# Designing a nanobody against a Bacillota protein

The target is a large polyvalent protein associated domain-containing protein from Bacillota.

Target sequence, possibly a single domain: MTFEQVFKIFEDYMEQDKDLEVVKTKKGYLRIIWYDNLPYCEDGYLCQTPEELFDRLLEDCQSFHENRLTKGCRELTPEDTKKAEELCRPYLEKWKEAKRK

Starting nanobody, numbered sequentially along the chain: QVQLVESGGGVVQAGGSLRLSCAASGSTRGIATMAWYRQAPGNVRRLVAAIRSSRGIANYEDSVRGRFTISRDNAENTVSLQMNSLKPEDTAIYYCNVRKLAGLDDDDNDSWGQGTQVTVSS

Predicted starting complex, target first:
């Protein structure tokens, strides 16, 4: 698997999530989640392999959808989590298909 | 495999506070959720609180909301549970849990700690 393949898998998600940024560095790809309207972000997460980046972006995608389903304010339920997983399943399927090749 | 080590349990008076800590080690890549469960004598293990690695999205059992706070340190792969305004009904063995992303190649997605006893006396 290559980093380019991971970017292609998550292209749609990455366009939707305005707080997500992935920056190429000498050490790999640094994943950042910006706080809305603030010059601060979550601690950066350095991904040194395509597998690490895939795992990180899949989690970011699931939490992105969970946050949208709850509108950022109501309590998260098991049903919300299940819906978020279903919305992210196409990315996991694309990953599994790409690994077979 | 993820290895989990809990600490911070003990005996405390009602109204008091405790802070549980759990450190994850081993194969920690892909951990999506860290959580605390508890089991009182004669009961099933139940979720107390969970937190996502991304955006810090947390959820709580109704009976602890407002009293307990879950937090996570991604750099140290550590989850903590700050327990305030403790009640005798909070007495239980508290278990740390980690869950990796669903549907990855590794079907064993859950790992559990050995548990730490919390006892709240009236």
């Amino acid at each position: 698997m290559t980093f380019e393949q991971v970017f292609k898998i998550f292209e749609d998600y990455m366009e939707q999530d305005k707080d997500l940024e992935v920056v190429k560095t000498k050490k790999g790809y640094l994943r950042i989640i910006w706080y809305d309207n603030l010059p601060y972000c979550e601690d950066g997460y350095l991904c040194q392999t395509p597998e690490e980046l895939f795992d990180r972006l899949l989690e970011d995608c699931q939490s992105f959808h969970e946050n949208r389903l709850t509108k950022g304010c109501r309590e998260l339920t098991p049903e919300d989590t299940k819906k978020a997983e279903e919305l992210c399943r196409p990315y996991l399927e694309k990953w599994k298909e790409a690994k077979r090749k | 495999q993820v290895q989990l080590v809990e600490s911070g349990g003990g005996v405390v008076q009602a109204g008091g506070s405790l802070r549980l800590s759990c450190a994850a080690s081993g194969s920690t890549r892909g951990i999506a959720t860290m959580a605390w469960y508890r089991q009182a004598p004669g009961n099933v293990r139940r979720l107390v609180a969970a937190i996502r690695s991304s955006r810090g999205i947390a959820n709580y059992e109704d009976s602890v909301r407002g009293r307990f706070t879950i937090s996570r340190d991604n750099a140290e792969n550590t989850v903590s549970l700050q327990m305030n305004s403790l009640k005798p009904e909070d007495t239980a063995i508290y278990y740390c849990n980690v869950r990796k992303l669903a549907g990855l190649d590794d079907d064993d997605n859950d790992s559990w700690g050995q548990g730490t006893q919390v006892t709240v006396s009236s």

All structures and binding effects here are computed predictions, and none has been measured.

## 1. What do larger side chains do in CDR1 and CDR3?

Ala32→Asn/Gly103→Phe scores level with the starting design, which remains the baseline. The binder's Asn32 rests against target Glu59, but Phe103 loses glycine's backbone hydrogen bond to target Lys96, and binder Arg52 loses its salt bridge to Glu59. Gains and losses may cancel.

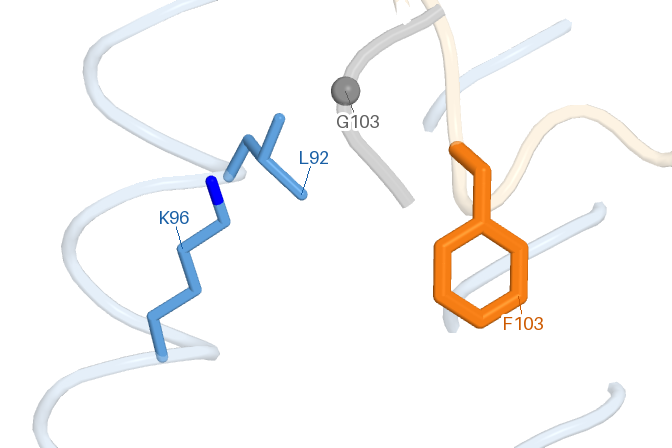
Gly103→Phe near target Leu92 and Lys96, with the old side chain gray, the new one orange and target residues blue. Each close-up shows one of several predicted models, with close polar atoms joined by dashes; the text goes by what most predictions agree on, which may be fewer bonds.

## 2. How does isoleucine fare at position 54?

Ser54→Ile is predicted to weaken binding. The original CDR2 serine hydrogen-bonds to target Arg31, Asp60 and Ser63, while the variant cannot be reliably placed on the target. A branched hydrocarbon probably suits this polar spot poorly.

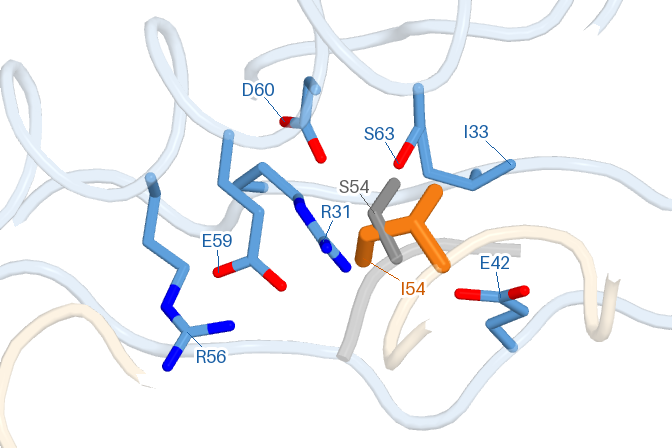
Ser54→Ile with target Arg31, Asp60 and Ser63.

## 3. Can lysine stand in for Arg55?

Arg55→Lys scores below the baseline, with no dependable binding pose. This CDR2 arginine forms a salt bridge with target Asp17, lies against target Ile33 and Phe64, and hydrogen-bonds to Ser63 and the Asp60 backbone. Lysine keeps the charge but lacks the flat guanidinium group that likely serves several partners at once.

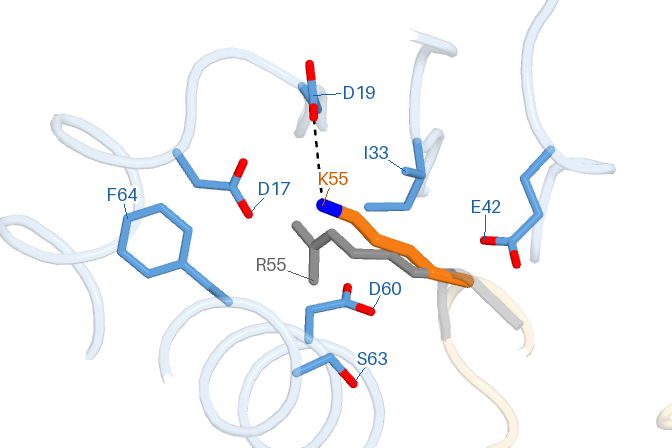
Arg55→Lys among target Asp17, Asp60, Ser63 and Phe64.

## 4. What happens when all three CDRs change?

Arg29→Tyr/Arg55→Asn/Leu104→Ile is inferior by the score, and its placement is uncertain. In the baseline, binder Arg29 leans on target Glu52 and binder Leu104 only grazes the target. Losing Arg55's network is a plausible cause, given the lysine result, but the mutations cannot be separated.

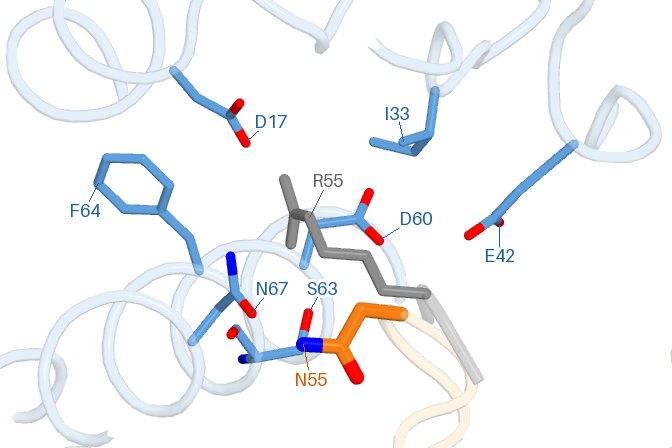
Arg55→Asn with target Asp17, Asp60 and Ser63.

## 5. Does one methyl group in CDR3 matter?

Ala102→Gly is predicted to strengthen binding greatly, and becomes the baseline. Alanine only brushes target Glu85 and Leu92, and glycine only brushes target Asp55. The pose shifts, however: binder Arg29 reaches target Tyr45 and the Leu46 backbone, and binder Arg52 settles against Glu59, although Ser54 loses its bond to target Arg31. Glycine's backbone freedom may allow a better overall fit.

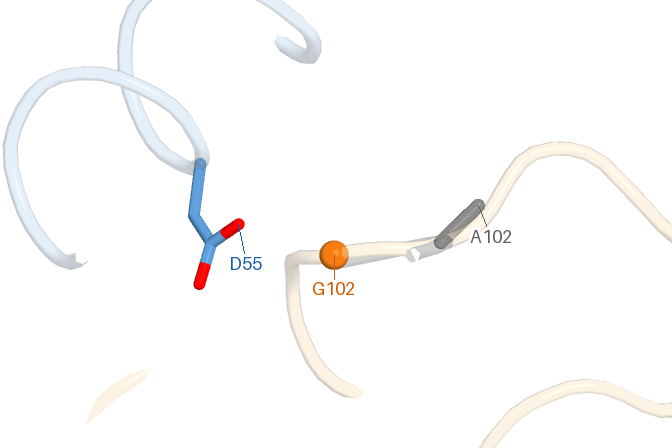
Ala102→Gly beside target Asp55.

## 6. What does serine do at position 104?

Leu104→Ser is predicted to diminish binding. In the new baseline, this CDR3 leucine nestles among target Leu58, Gln62, Arg89 and Leu92, a patch that small, polar serine hardly reaches. Salt bridges from binder Arg99 to target Glu85 and from binder Asp105 to target Arg89 also vanish, suggesting that leucine steadies the loop.

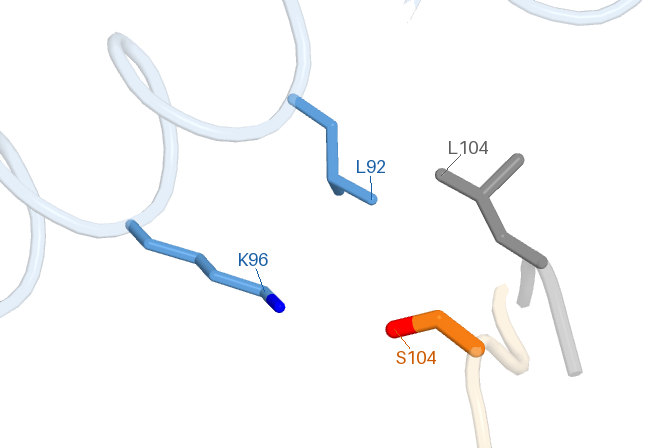
Leu104→Ser near target Leu92 and Lys96.

## 7. How much do positions 33 and 56 matter together?

Thr33→Ile/Gly56→Asn scores far below the baseline. Neither position holds a lasting contact before or after. Elsewhere, binder Ile57 leaves target Glu66, and binder Asn59 leaves target Leu76 and Thr81, so the effect appears indirect.

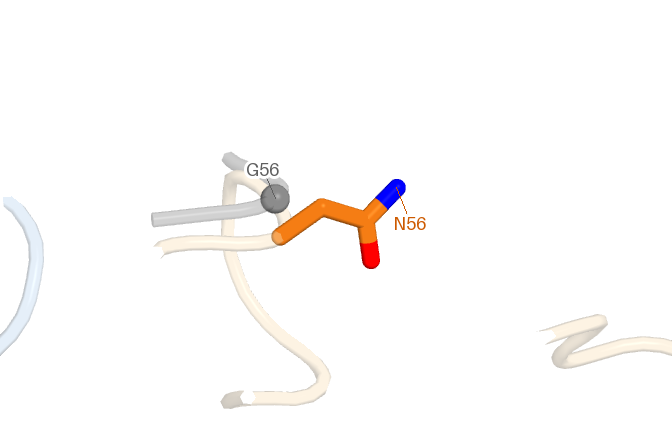
Gly56→Asn, with no target residue close enough to draw.

## 8. How does serine compare with Gly103?

Gly103→Ser is inferior by the score. Glycine sits lightly against target Gln62, and serine just as lightly against Leu58, Leu92 and Lys96. Binder Ser54 loses its packing against target Glu59, but such small changes offer no clear explanation.

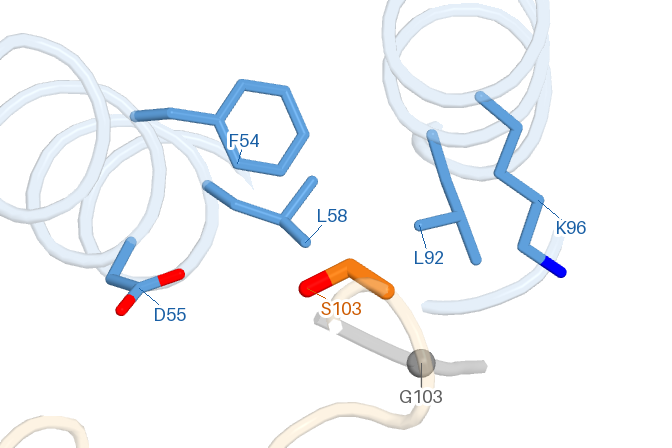
Gly103→Ser near target Leu58, Leu92 and Lys96.

## 9. What does Thr33→Ile do alone?

Thr33→Ile is predicted to weaken binding. Where the CDR1 threonine has no stable partner, isoleucine just skims target Thr81. Binder Arg29 loses target Tyr45 and Leu46, and binder Ile57 again leaves Glu66, perhaps because the loops adjust to the extra bulk.

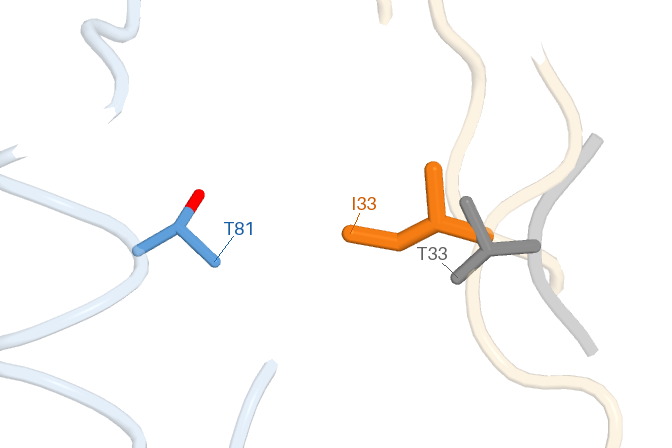
Thr33→Ile beside target Thr81.

## 10. How does a longer side chain fare at position 58?

Ala58→Gln scores below the baseline. Either residue makes only glancing contact with target Leu76. Binder Arg52, however, loses its hydrogen bond to target Gln62 and its packing there and at Glu59, so glutamine may unsettle CDR2.

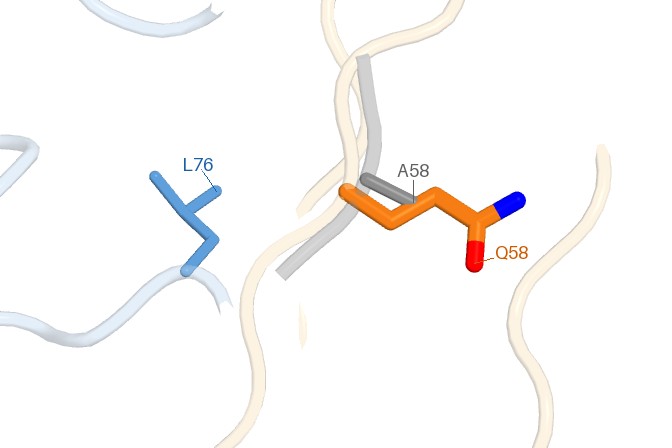
Ala58→Gln beside target Leu76.

## 11. What comes of two aromatics and a glycine?

Ala32→Trp/Ser53→Gly/Leu101→Tyr is predicted to diminish binding sharply, and yields no trustworthy pose. All three binder positions face target Glu59: Ala32 grazes it, Ser53 hydrogen-bonds to it and Arg56, and Leu101 lies against both and Asp55. Crowding by the rings, loss of the hydroxyl, or both could be responsible.

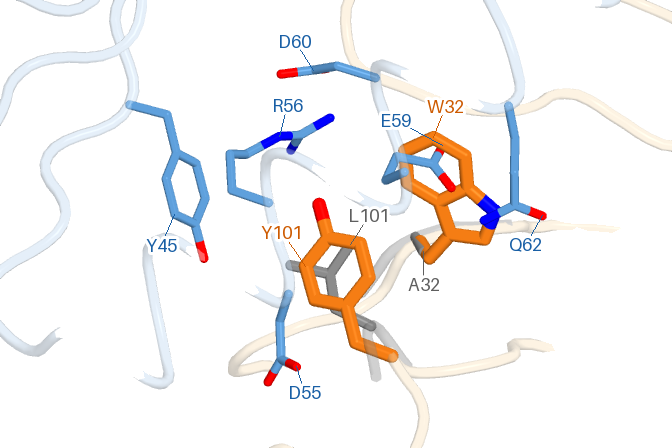
Leu101→Tyr and Ala32→Trp around target Asp55, Arg56 and Glu59.

## 12. What do two conservative swaps change?

Arg52→Lys/Leu101→Ile is inferior by the score. The binder's Arg52 bridges target Glu59 and Glu66 and hydrogen-bonds to Gln62, whereas lysine keeps only the Glu66 bridge. Binder Ile101 trades target Asp55 and Arg56 for Leu58, and the pose moves. Lysine's thinner network is a reasonable suspect, though neither mutation is tested alone.

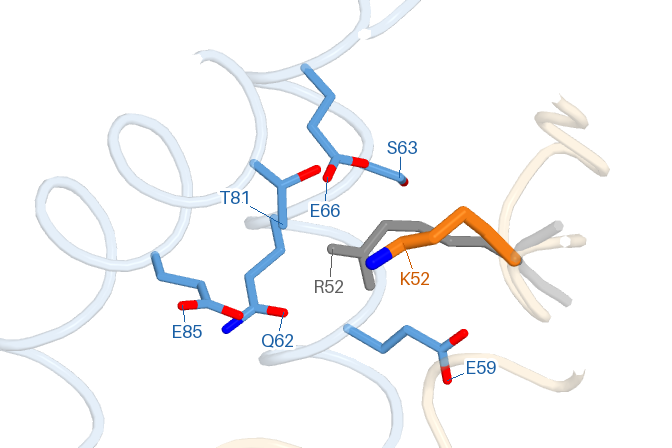
Arg52→Lys with target Glu59, Gln62 and Glu66.

## 13. What if Ile33 is paired with a polar residue at 57?

Thr33→Ile/Ile57→Asn is predicted to boost binding substantially, and both mutations enter the baseline. Binder Ile57 merely rests on target Ser63 and Glu66, while asparagine hydrogen-bonds to Glu66, Asn67 and the Ser63 backbone. Binder Leu47 and Asn59 also gain contact with target Pro78, and binder Ile33 only grazes Glu85. Because Thr33→Ile alone lowers the score, the gain likely comes from Asn57 matching its polar surroundings.

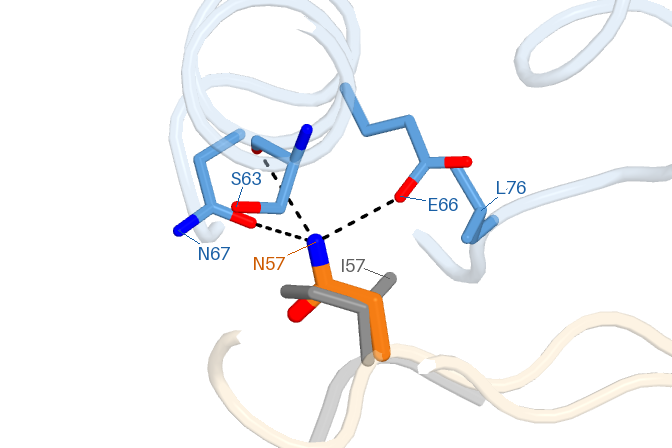
Ile57→Asn with target Ser63, Glu66 and Asn67.

## 14. What does Gly56→Asn do alone?

Gly56→Asn leaves the score essentially unchanged and is not kept. Neither residue engages the target consistently. The steep drop in variant 7 may therefore depend on that earlier background.

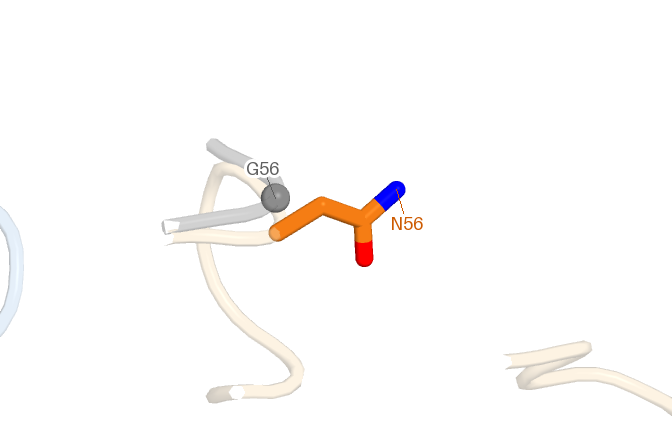
Gly56→Asn, with no target residue within drawing range.

## 15. What if two CDR3 mutations accompany Asn56?

Gly56→Asn/Lys100→Leu/Gly103→Glu scores above the baseline, and all three are carried forward. Binder positions 56 and 100 still lack steady partners, Glu103 gains only slight contact with target Leu58 and Gln62, and binder Arg55 slips off target Phe64. These contacts do not explain the gain. Asn56 alone is neutral, which points to the CDR3 mutations or the combination.

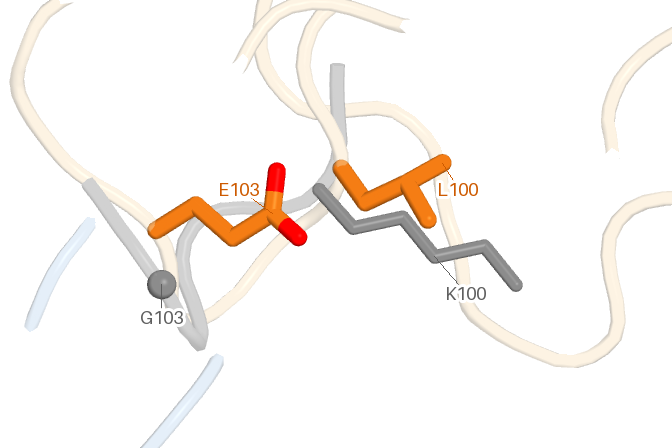
Gly103→Glu and Lys100→Leu, with no target residue near enough to show.

## 16. How does glycine compare with Ser54?

Ser54→Gly is predicted to weaken binding severely. Glycine keeps the backbone hydrogen bond to target Glu59 but loses serine's bonds to Asp60 and Ser63. Its binder neighbors also lose hydrogen bonds, Ser53 to Glu59 and Arg55 to target Glu42. Taken with the isoleucine result, this suggests that the small hydroxyl side chain organizes this part of CDR2.

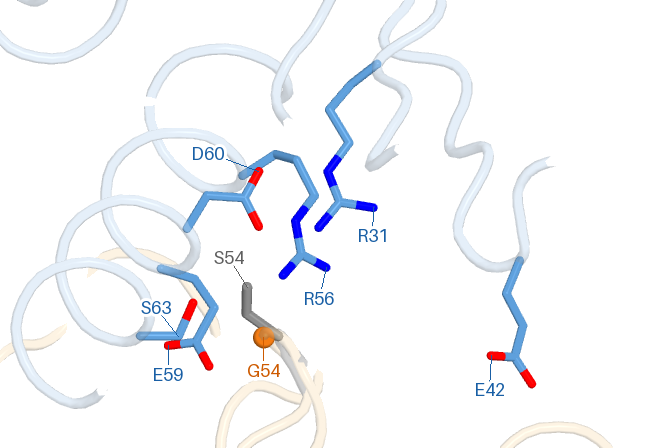
Ser54→Gly with target Glu59, Asp60 and Ser63.

## What does this target want from a binder?

The best design is variant 15, which carries Thr33→Ile/Gly56→Asn/Ile57→Asn/Lys100→Leu/Ala102→Gly/Gly103→Glu. It scores far above the start, and its interface is modelled with confidence.

Final sequence: QVQLVESGGGVVQAGGSLRLSCAASGSTRGIAIMAWYRQAPGNVRRLVAAIRSSRNNANYEDSVRGRFTISRDNAENTVSLQMNSLKPEDTAIYYCNVRLLGELDDDDNDSWGQGTQVTVSS

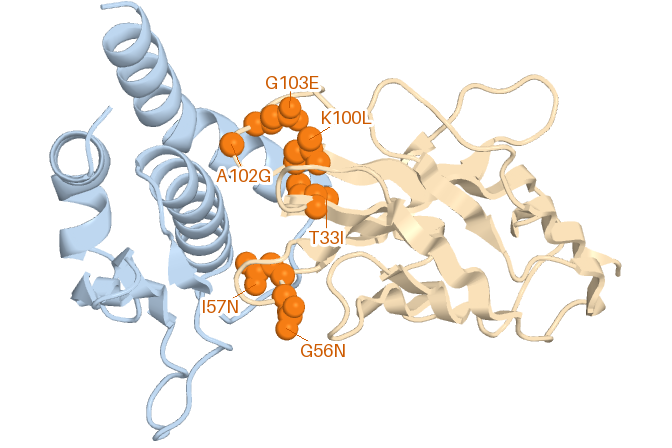
The final complex, with the target pale blue, the binder pale orange and side chains that differ from the start as orange spheres.

The predictions favor a polar CDR2 against the target helix spanning Arg56 to Glu66. That means arginine at binder position 52 for Glu59 and Glu66, and arginine at 55 for Asp17 and Ser63. Serines at 53 and 54 and asparagine at 57 supply further hydrogen bonds.

In CDR3, they favor glycine at 102 and leucines at 101 and 104, the latter covering target Leu58 and Leu92. Salt bridges surround this core, with binder Arg65, Arg99, Asp105 and Asp106 meeting target Glu75, Glu85, Arg89 and Lys82, respectively.

In the binder, they argue against lysine at 55, isoleucine or glycine at 54, glutamine at 58, and serine at 103 or 104. Lysine at 52 and aromatics at 32 and 101 also look risky, though they are tested only alongside other mutations.